Q: What chemical problem does this site on a bacterial bAvd-like domain-containing protein pose for a nanobody?

Target: MAKEVDAITQIYDFVLWFIPKIDKFPRNRRFVLGDRIEVLTLEILELLIEAAYTRRKSTLLRTANLKLEKLRYLVRLAKDLQAINLKAYGHAAKLLDGAGRSIGGWLKYSENEKPQASV

Starting nanobody: QVQLQESGGGSVQAGGSLKLSCAASGRTISELIVGWFRQAPGQDREFVATIIPKNIPLYADSVKGRFTISRDNAKNTGYLQMNSLKPEDTAVYYCAAIPKDRPRSFLDFDYWGQGTQVTVSS

Structure prediction before any mutation:
Amino acid sequence: MAKEVDAITQIYDFVLWFIPKIDKFPRNRRFVLGDRIEVLTLEILELLIEAAYTRRKSTLLRTANLKLEKLRYLVRLAKDLQAINLKAYGHAAKLLDGAGRSIGGWLKYSENEKPQASV
Amino acid sequence: QVQLQESGGGSVQAGGSLKLSCAASGRTISELIVGWFRQAPGQDREFVATIIPKNIPLYADSVKGRFTISRDNAKNTGYLQMNSLKPEDTAVYYCAAIPKDRPRSFLDFDYWGQGTQVTVSS
């Protein structure tokens, strides 16, 4: 429960905090960079919610972990292209690092423990 | 305390549409994160859709592009519009909610409705 709760909560908090910042991106960055970040962030959250309700969750968690790596690069690119300032980037990096540790821990736990056969 | 009542289920042929309703009482729906889940016989309950704050919808991959989640704050009711229905959408559909001022895991939807049956014939 703790690893699942931490991962979902951390991505959820990131969505609530960061998605509104995309609305404030310069227009020429919103359609290329902002849209990609938004879709990727929401896809990670969807995967984590699905994983919470699926016995065989390792594929979903691996996919979420890979998408999180892509998200880290796109958020850094948003900072390099000045769509977000350094303070916002620092906070985003902290949130994504925490989420990454939680997803990784959840994945490691799910791979090292046999899936429960009983309901 | 929140009470949820689903309605709008029924039988429909493949390709058809249904709109499910989730009437909330005890709290205003604007204070809730409302989600839809479904359970087919012999299967685990699975996530279908939810709306998180700022009216951001989230969907399971199997329903994206066919289902639309919405709400009407004036009627204190959430909705799930289901289009292009397939036999594999056959399930009992549940409305669920958590308070949105508590940033908690989606593992702990606190309130659940009784469910409404959706049956899709080929």

A: The binder has to cover greasy helical surface, including the target's Ile8, Tyr12, Leu42, Leu45 and Ile49, while accommodating charged neighbours such as Glu46 and Glu50. All structures and binding effects here are computed, not measured. Numbering runs sequentially along each chain, without an antibody scheme, and each candidate is compared with its parent, the best design so far.

Q: In the binder's CDR3, Phe106 rests against target Ile8, Tyr12 and Ile49, and Leu107 against Glu4, Val5, Ile8 and Ala52. So if I introduce F106K and L107A, does predicted binding go down?

A: Yes, it is predicted to drop sharply, and no reliable binding geometry emerges. Removing two hydrophobic side chains probably leaves the patch around target Ile8 poorly covered, though their effects can't be separated.

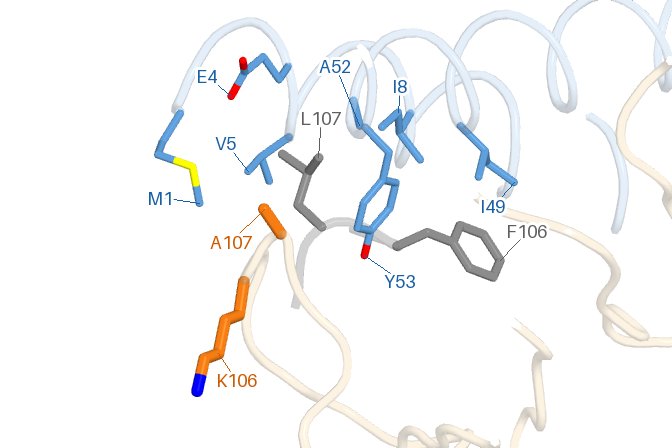
F106K and L107A, old side chains gray and new ones orange, with target residues including Val5, Ile8 and Ile49 in blue. Dashes in these pictures mark polar contacts in a single prediction; the description keeps to bonds found in a majority of the models.

Q: Binder Pro103, also in CDR3, only grazes target Tyr12. Is the P103W candidate a stronger binder in the predictions?

A: No, it's predicted to be weaker. Trp103 reaches target Tyr12 and Ile49, but binder Phe106 loses those same partners and Leu107 loses target Val5. The indole seems to displace existing packing.

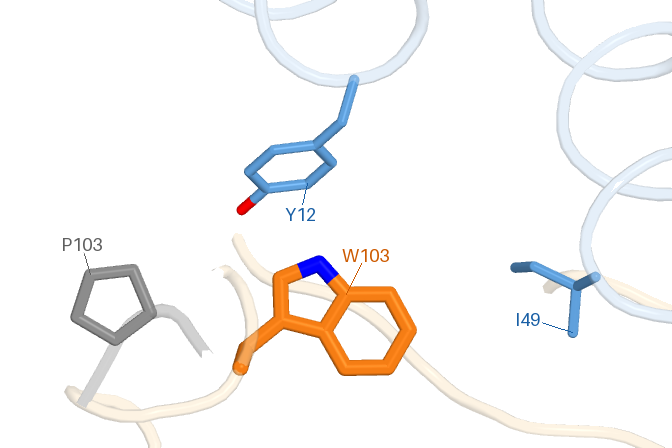
P103W beside target Tyr12 and Ile49.

Q: What happens to modelled binding with F106R alone, replacing the ring that meets target Ile8, Tyr12 and Ile49?

A: It is expected to fall steeply, with no dependable placement on the target. In this parent, arginine would presumably bring a charge into a hydrophobic spot.

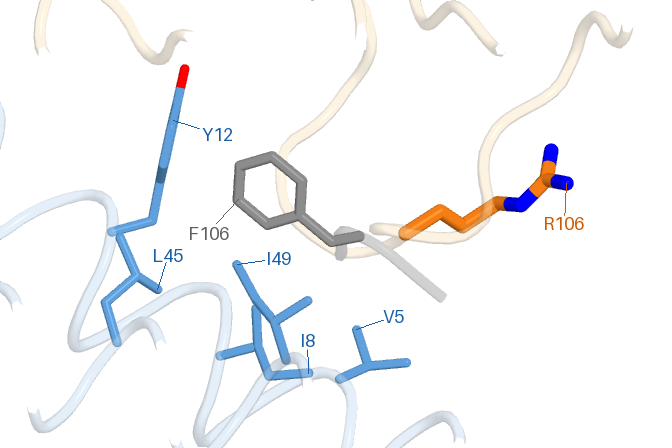
F106R with target Ile8, Tyr12 and Ile49.

Q: Lys54 in the binder's CDR2 brushes target Pro20. Any predicted binding penalty from K54I?

A: Yes, a large computed penalty, and the complex becomes uncertain. That faint original contact doesn't explain the loss.

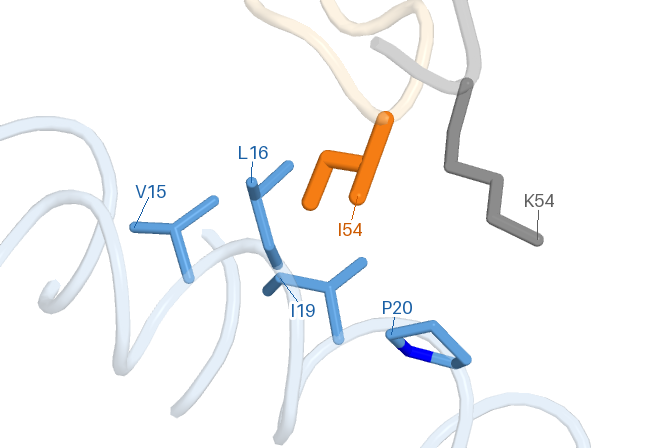
K54I near target Leu16, Ile19 and Pro20.

Q: Binder Leu58, in CDR2, nestles against target Leu42, Leu45 and Glu46. Is it true that L58Q would leave predicted binding unaffected?

A: No, modelled binding drops heavily, leaving no trustworthy arrangement. Glutamine is similar in size, but its amide probably pays to shed water beside two leucines whose side chains offer no hydrogen bonds.

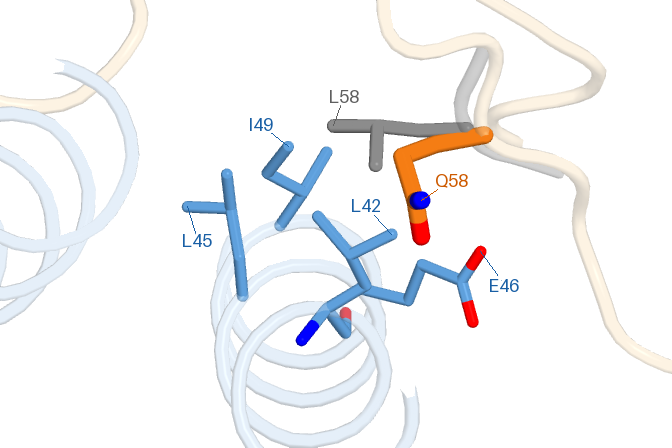
L58Q with target Leu42, Leu45 and Glu46.

Q: In CDR3, Arg104 lightly touches target Thr9, and Phe109 skims target Tyr53. If I introduce R104F and F109L, does computed binding go down?

A: Yes, a large drop is predicted, without a credible bound orientation. Such marginal contacts don't account for it; either residue might help shape the loop.

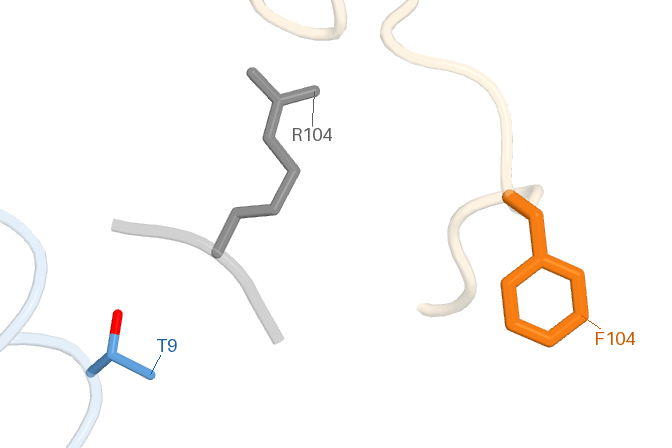
R104F beside target Thr9.

Q: Binder Tyr59 in CDR2 makes a backbone hydrogen bond to target Glu46, while Leu107 lies against target Val5 and Ile8. Is a candidate with Y59H and L107Y expected to bind more strongly?

A: No, it's predicted to be far weaker, with no clear docking, so the starting design remains the parent. Burying a tyrosine hydroxyl could be costly, or histidine could unsettle CDR2.

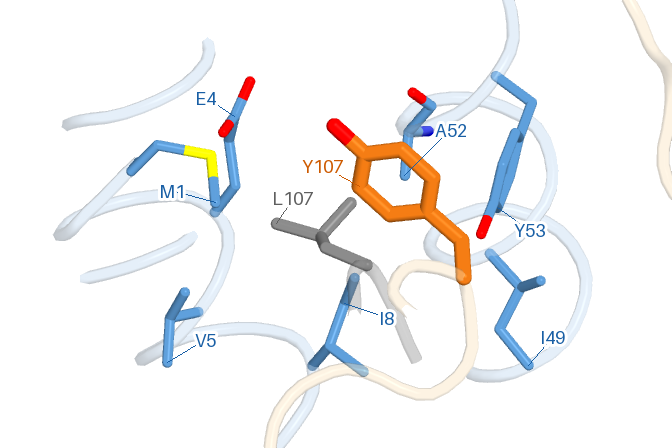
L107Y with target Val5, Ile8 and Tyr53.

Q: At those same positions, by target Glu46 and Ile8 respectively, what happens to predicted binding with Y59F and L107F?

A: It is expected to go up, and this candidate becomes the parent. Phe59 keeps the backbone bond to Glu46. Phe107 contacts target Val5, Ile8 and Tyr53, and adds a backbone hydrogen bond to Tyr53. A wholly nonpolar ring plausibly suits that patch, but neither replacement can take sole credit.

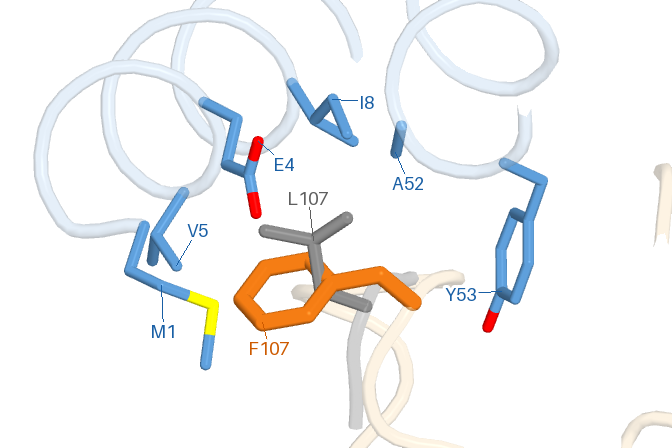
L107F with target Val5, Ile8 and Tyr53.

Q: Ile33 in CDR1 just reaches target Tyr12, and binder Leu58 still sits against target Leu42, Leu45 and Glu46. Any modelled penalty from I33L with L58M?

A: Yes, a severe predicted penalty, and the binder's placement is unreliable. Both replacements stay hydrophobic, which suggests that shape matters at one or both positions.

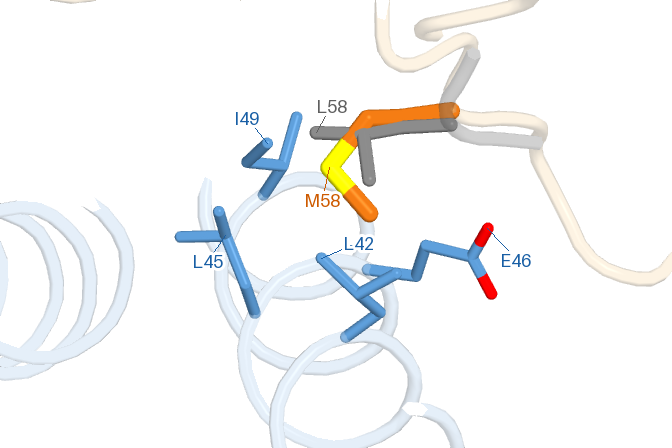
L58M with target Leu42, Leu45 and Glu46.

Q: In this parent, binder Phe106 contacts target Ile8 and Tyr12, with a backbone hydrogen bond to Tyr53. Is it true that F106R would leave computed binding unaffected here?

A: No, predicted binding rises, and F106R joins the parent. Arg106 lies against target Val5, while binder Phe107 now covers Ile8, Tyr12 and Ile49, the patch Phe106 holds in the starting design. The neighbouring ring apparently takes over the hydrophobic job, which could explain why the same replacement fares so differently in the two parents.

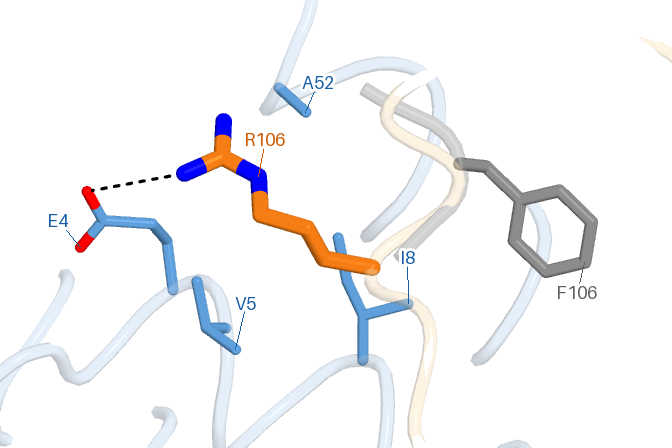
F106R with target Glu4, Val5, Ile8 and Ala52.

Q: So if I introduce F107M, replacing that ring on target Ile8, Tyr12 and Ile49, does predicted binding go down?

A: Yes, it is predicted to plunge, and no convincing complex forms. Methionine is nonpolar, but its slender, flexible chain may fill this space poorly, with no ring at binder position 106 to compensate.

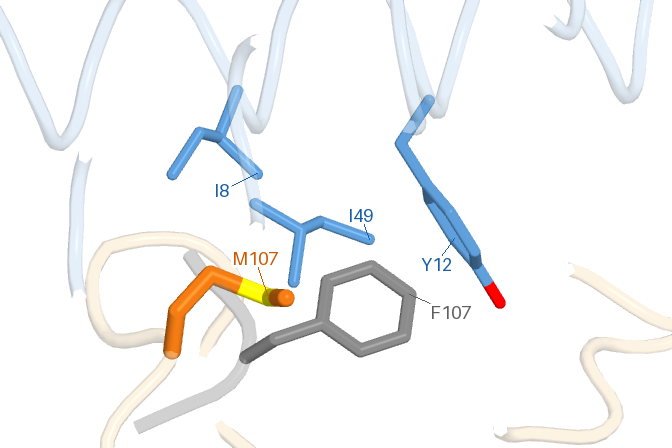
F107M with target Ile8, Tyr12 and Ile49.

Q: Binder Pro57 in CDR2 has only glancing contact with target Glu46. Is the P57K candidate a stronger binder as modelled?

A: Yes, it's predicted to be stronger, and it becomes the parent. Lys57 itself still hardly meets Glu46. The gains lie elsewhere: binder Pro53 settles against target Leu16, and Arg106 forms a salt bridge with target Asp13. Removing proline may let the binder reseat, and positive charge may suit the acidic surroundings.

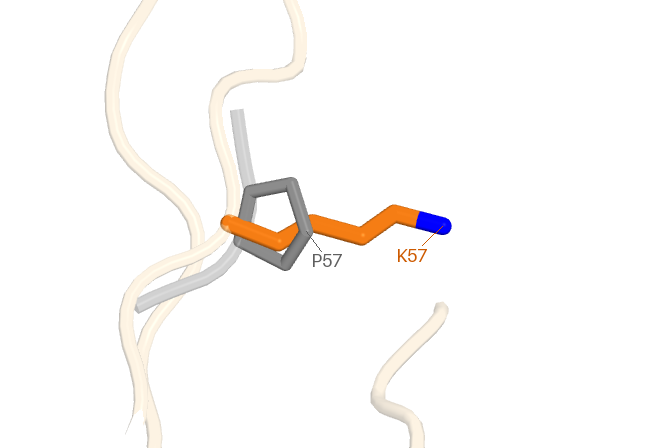
P57K, with no target residue close enough to be drawn.

Q: Binder Pro103 now grazes target Thr9, and Phe107 covers target Ile8, Tyr12 and Ile49. What happens to predicted binding with P103G and F107L?

A: It is expected to stay about level, so the parent is kept. Gly103 has no consistent contact. Leu107 covers the same patch, without the backbone bond to target Tyr53. Branched leucine may stand in for the ring better than methionine does, although Gly103 and Lys57 cloud that comparison.

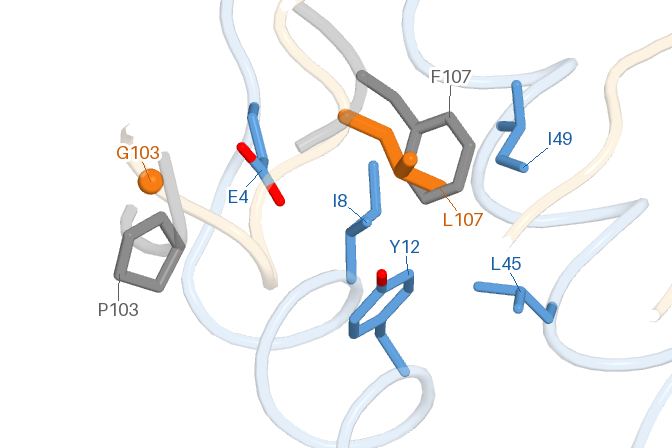
P103G and F107L with target Ile8, Tyr12 and Ile49.

Q: Any computed penalty from L58Y, at the binder leucine facing target Leu42, Leu45 and Glu46?

A: Yes, a heavy penalty is predicted, with no well-defined binding mode. Tyrosine is probably too bulky for a space that leucine fits closely.

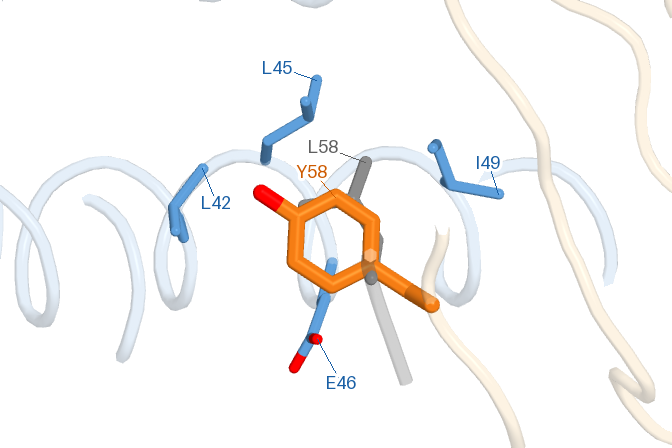
L58Y with target Leu42, Leu45 and Glu46.

Q: Binder Pro53 leans on target Tyr12 and Leu16, and Leu58 on Leu42, Leu45 and Glu46. Is it true that P53L with L58D would leave modelled binding unaffected?

A: No, predicted binding falls greatly, and the interface can't be placed with confidence. Aspartate would put negative charge beside the target's leucines and Glu46, a likely mismatch, though losing Pro53 may contribute too.

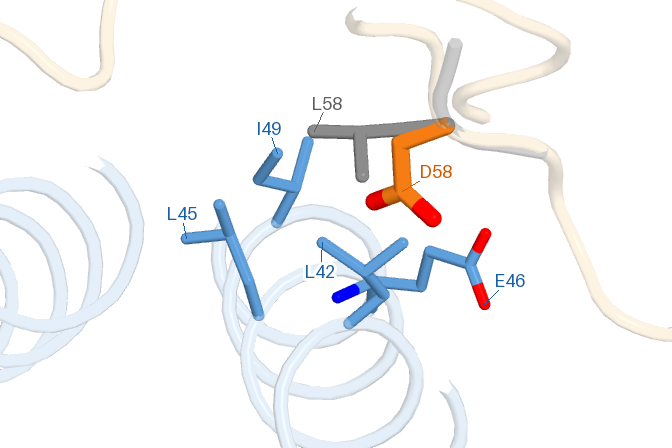
L58D with target Leu42, Leu45 and Glu46.

Q: Which design comes out best overall?

A: The one carrying P57K, Y59F, F106R and L107F. It is predicted to bind far better than the start, with a confidently modelled interface.

Final nanobody: QVQLQESGGGSVQAGGSLKLSCAASGRTISELIVGWFRQAPGQDREFVATIIPKNIKLFADSVKGRFTISRDNAKNTGYLQMNSLKPEDTAVYYCAAIPKDRPRSRFDFDYWGQGTQVTVSS

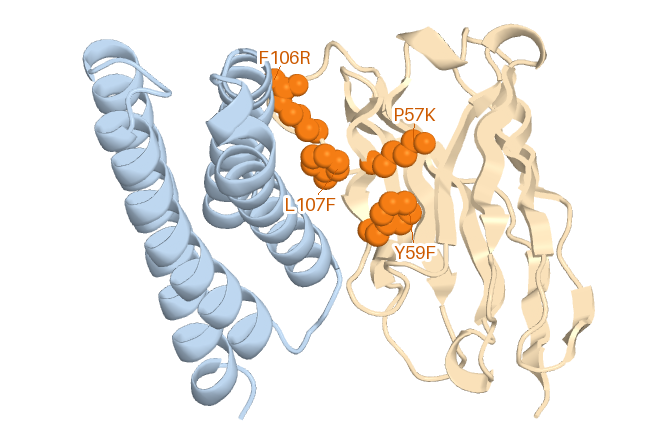
The whole complex, target pale blue and binder pale orange, with the P57K, Y59F, F106R and L107F side chains as orange spheres.

Q: What does this target want from a binder?

A: The predictions favor two hydrophobic anchors: binder Leu58 against target Leu42 and Leu45, and a CDR3 side chain over target Ile8, Tyr12 and Ile49. Phe107 supplies the second, with leucine comparable alongside Gly103. Binder Ile52, Pro53, Ile56, Phe37 and Phe47 extend the nonpolar cover.

Around that core, they favor complementary charges, pairing binder Arg106, Lys64 and Asp44 with target Asp13, Glu46 and Arg55 respectively. Binder positions 59 and 107 add backbone hydrogen bonds, and lysine is preferred to proline at 57.

In the binder, they disfavor polar or bulky residues at 58, isoleucine at 54, tryptophan crowding in at 103 and methionine at 107. Charge at 106 appears welcome only when a neighbour can cover the hydrophobic patch in its place.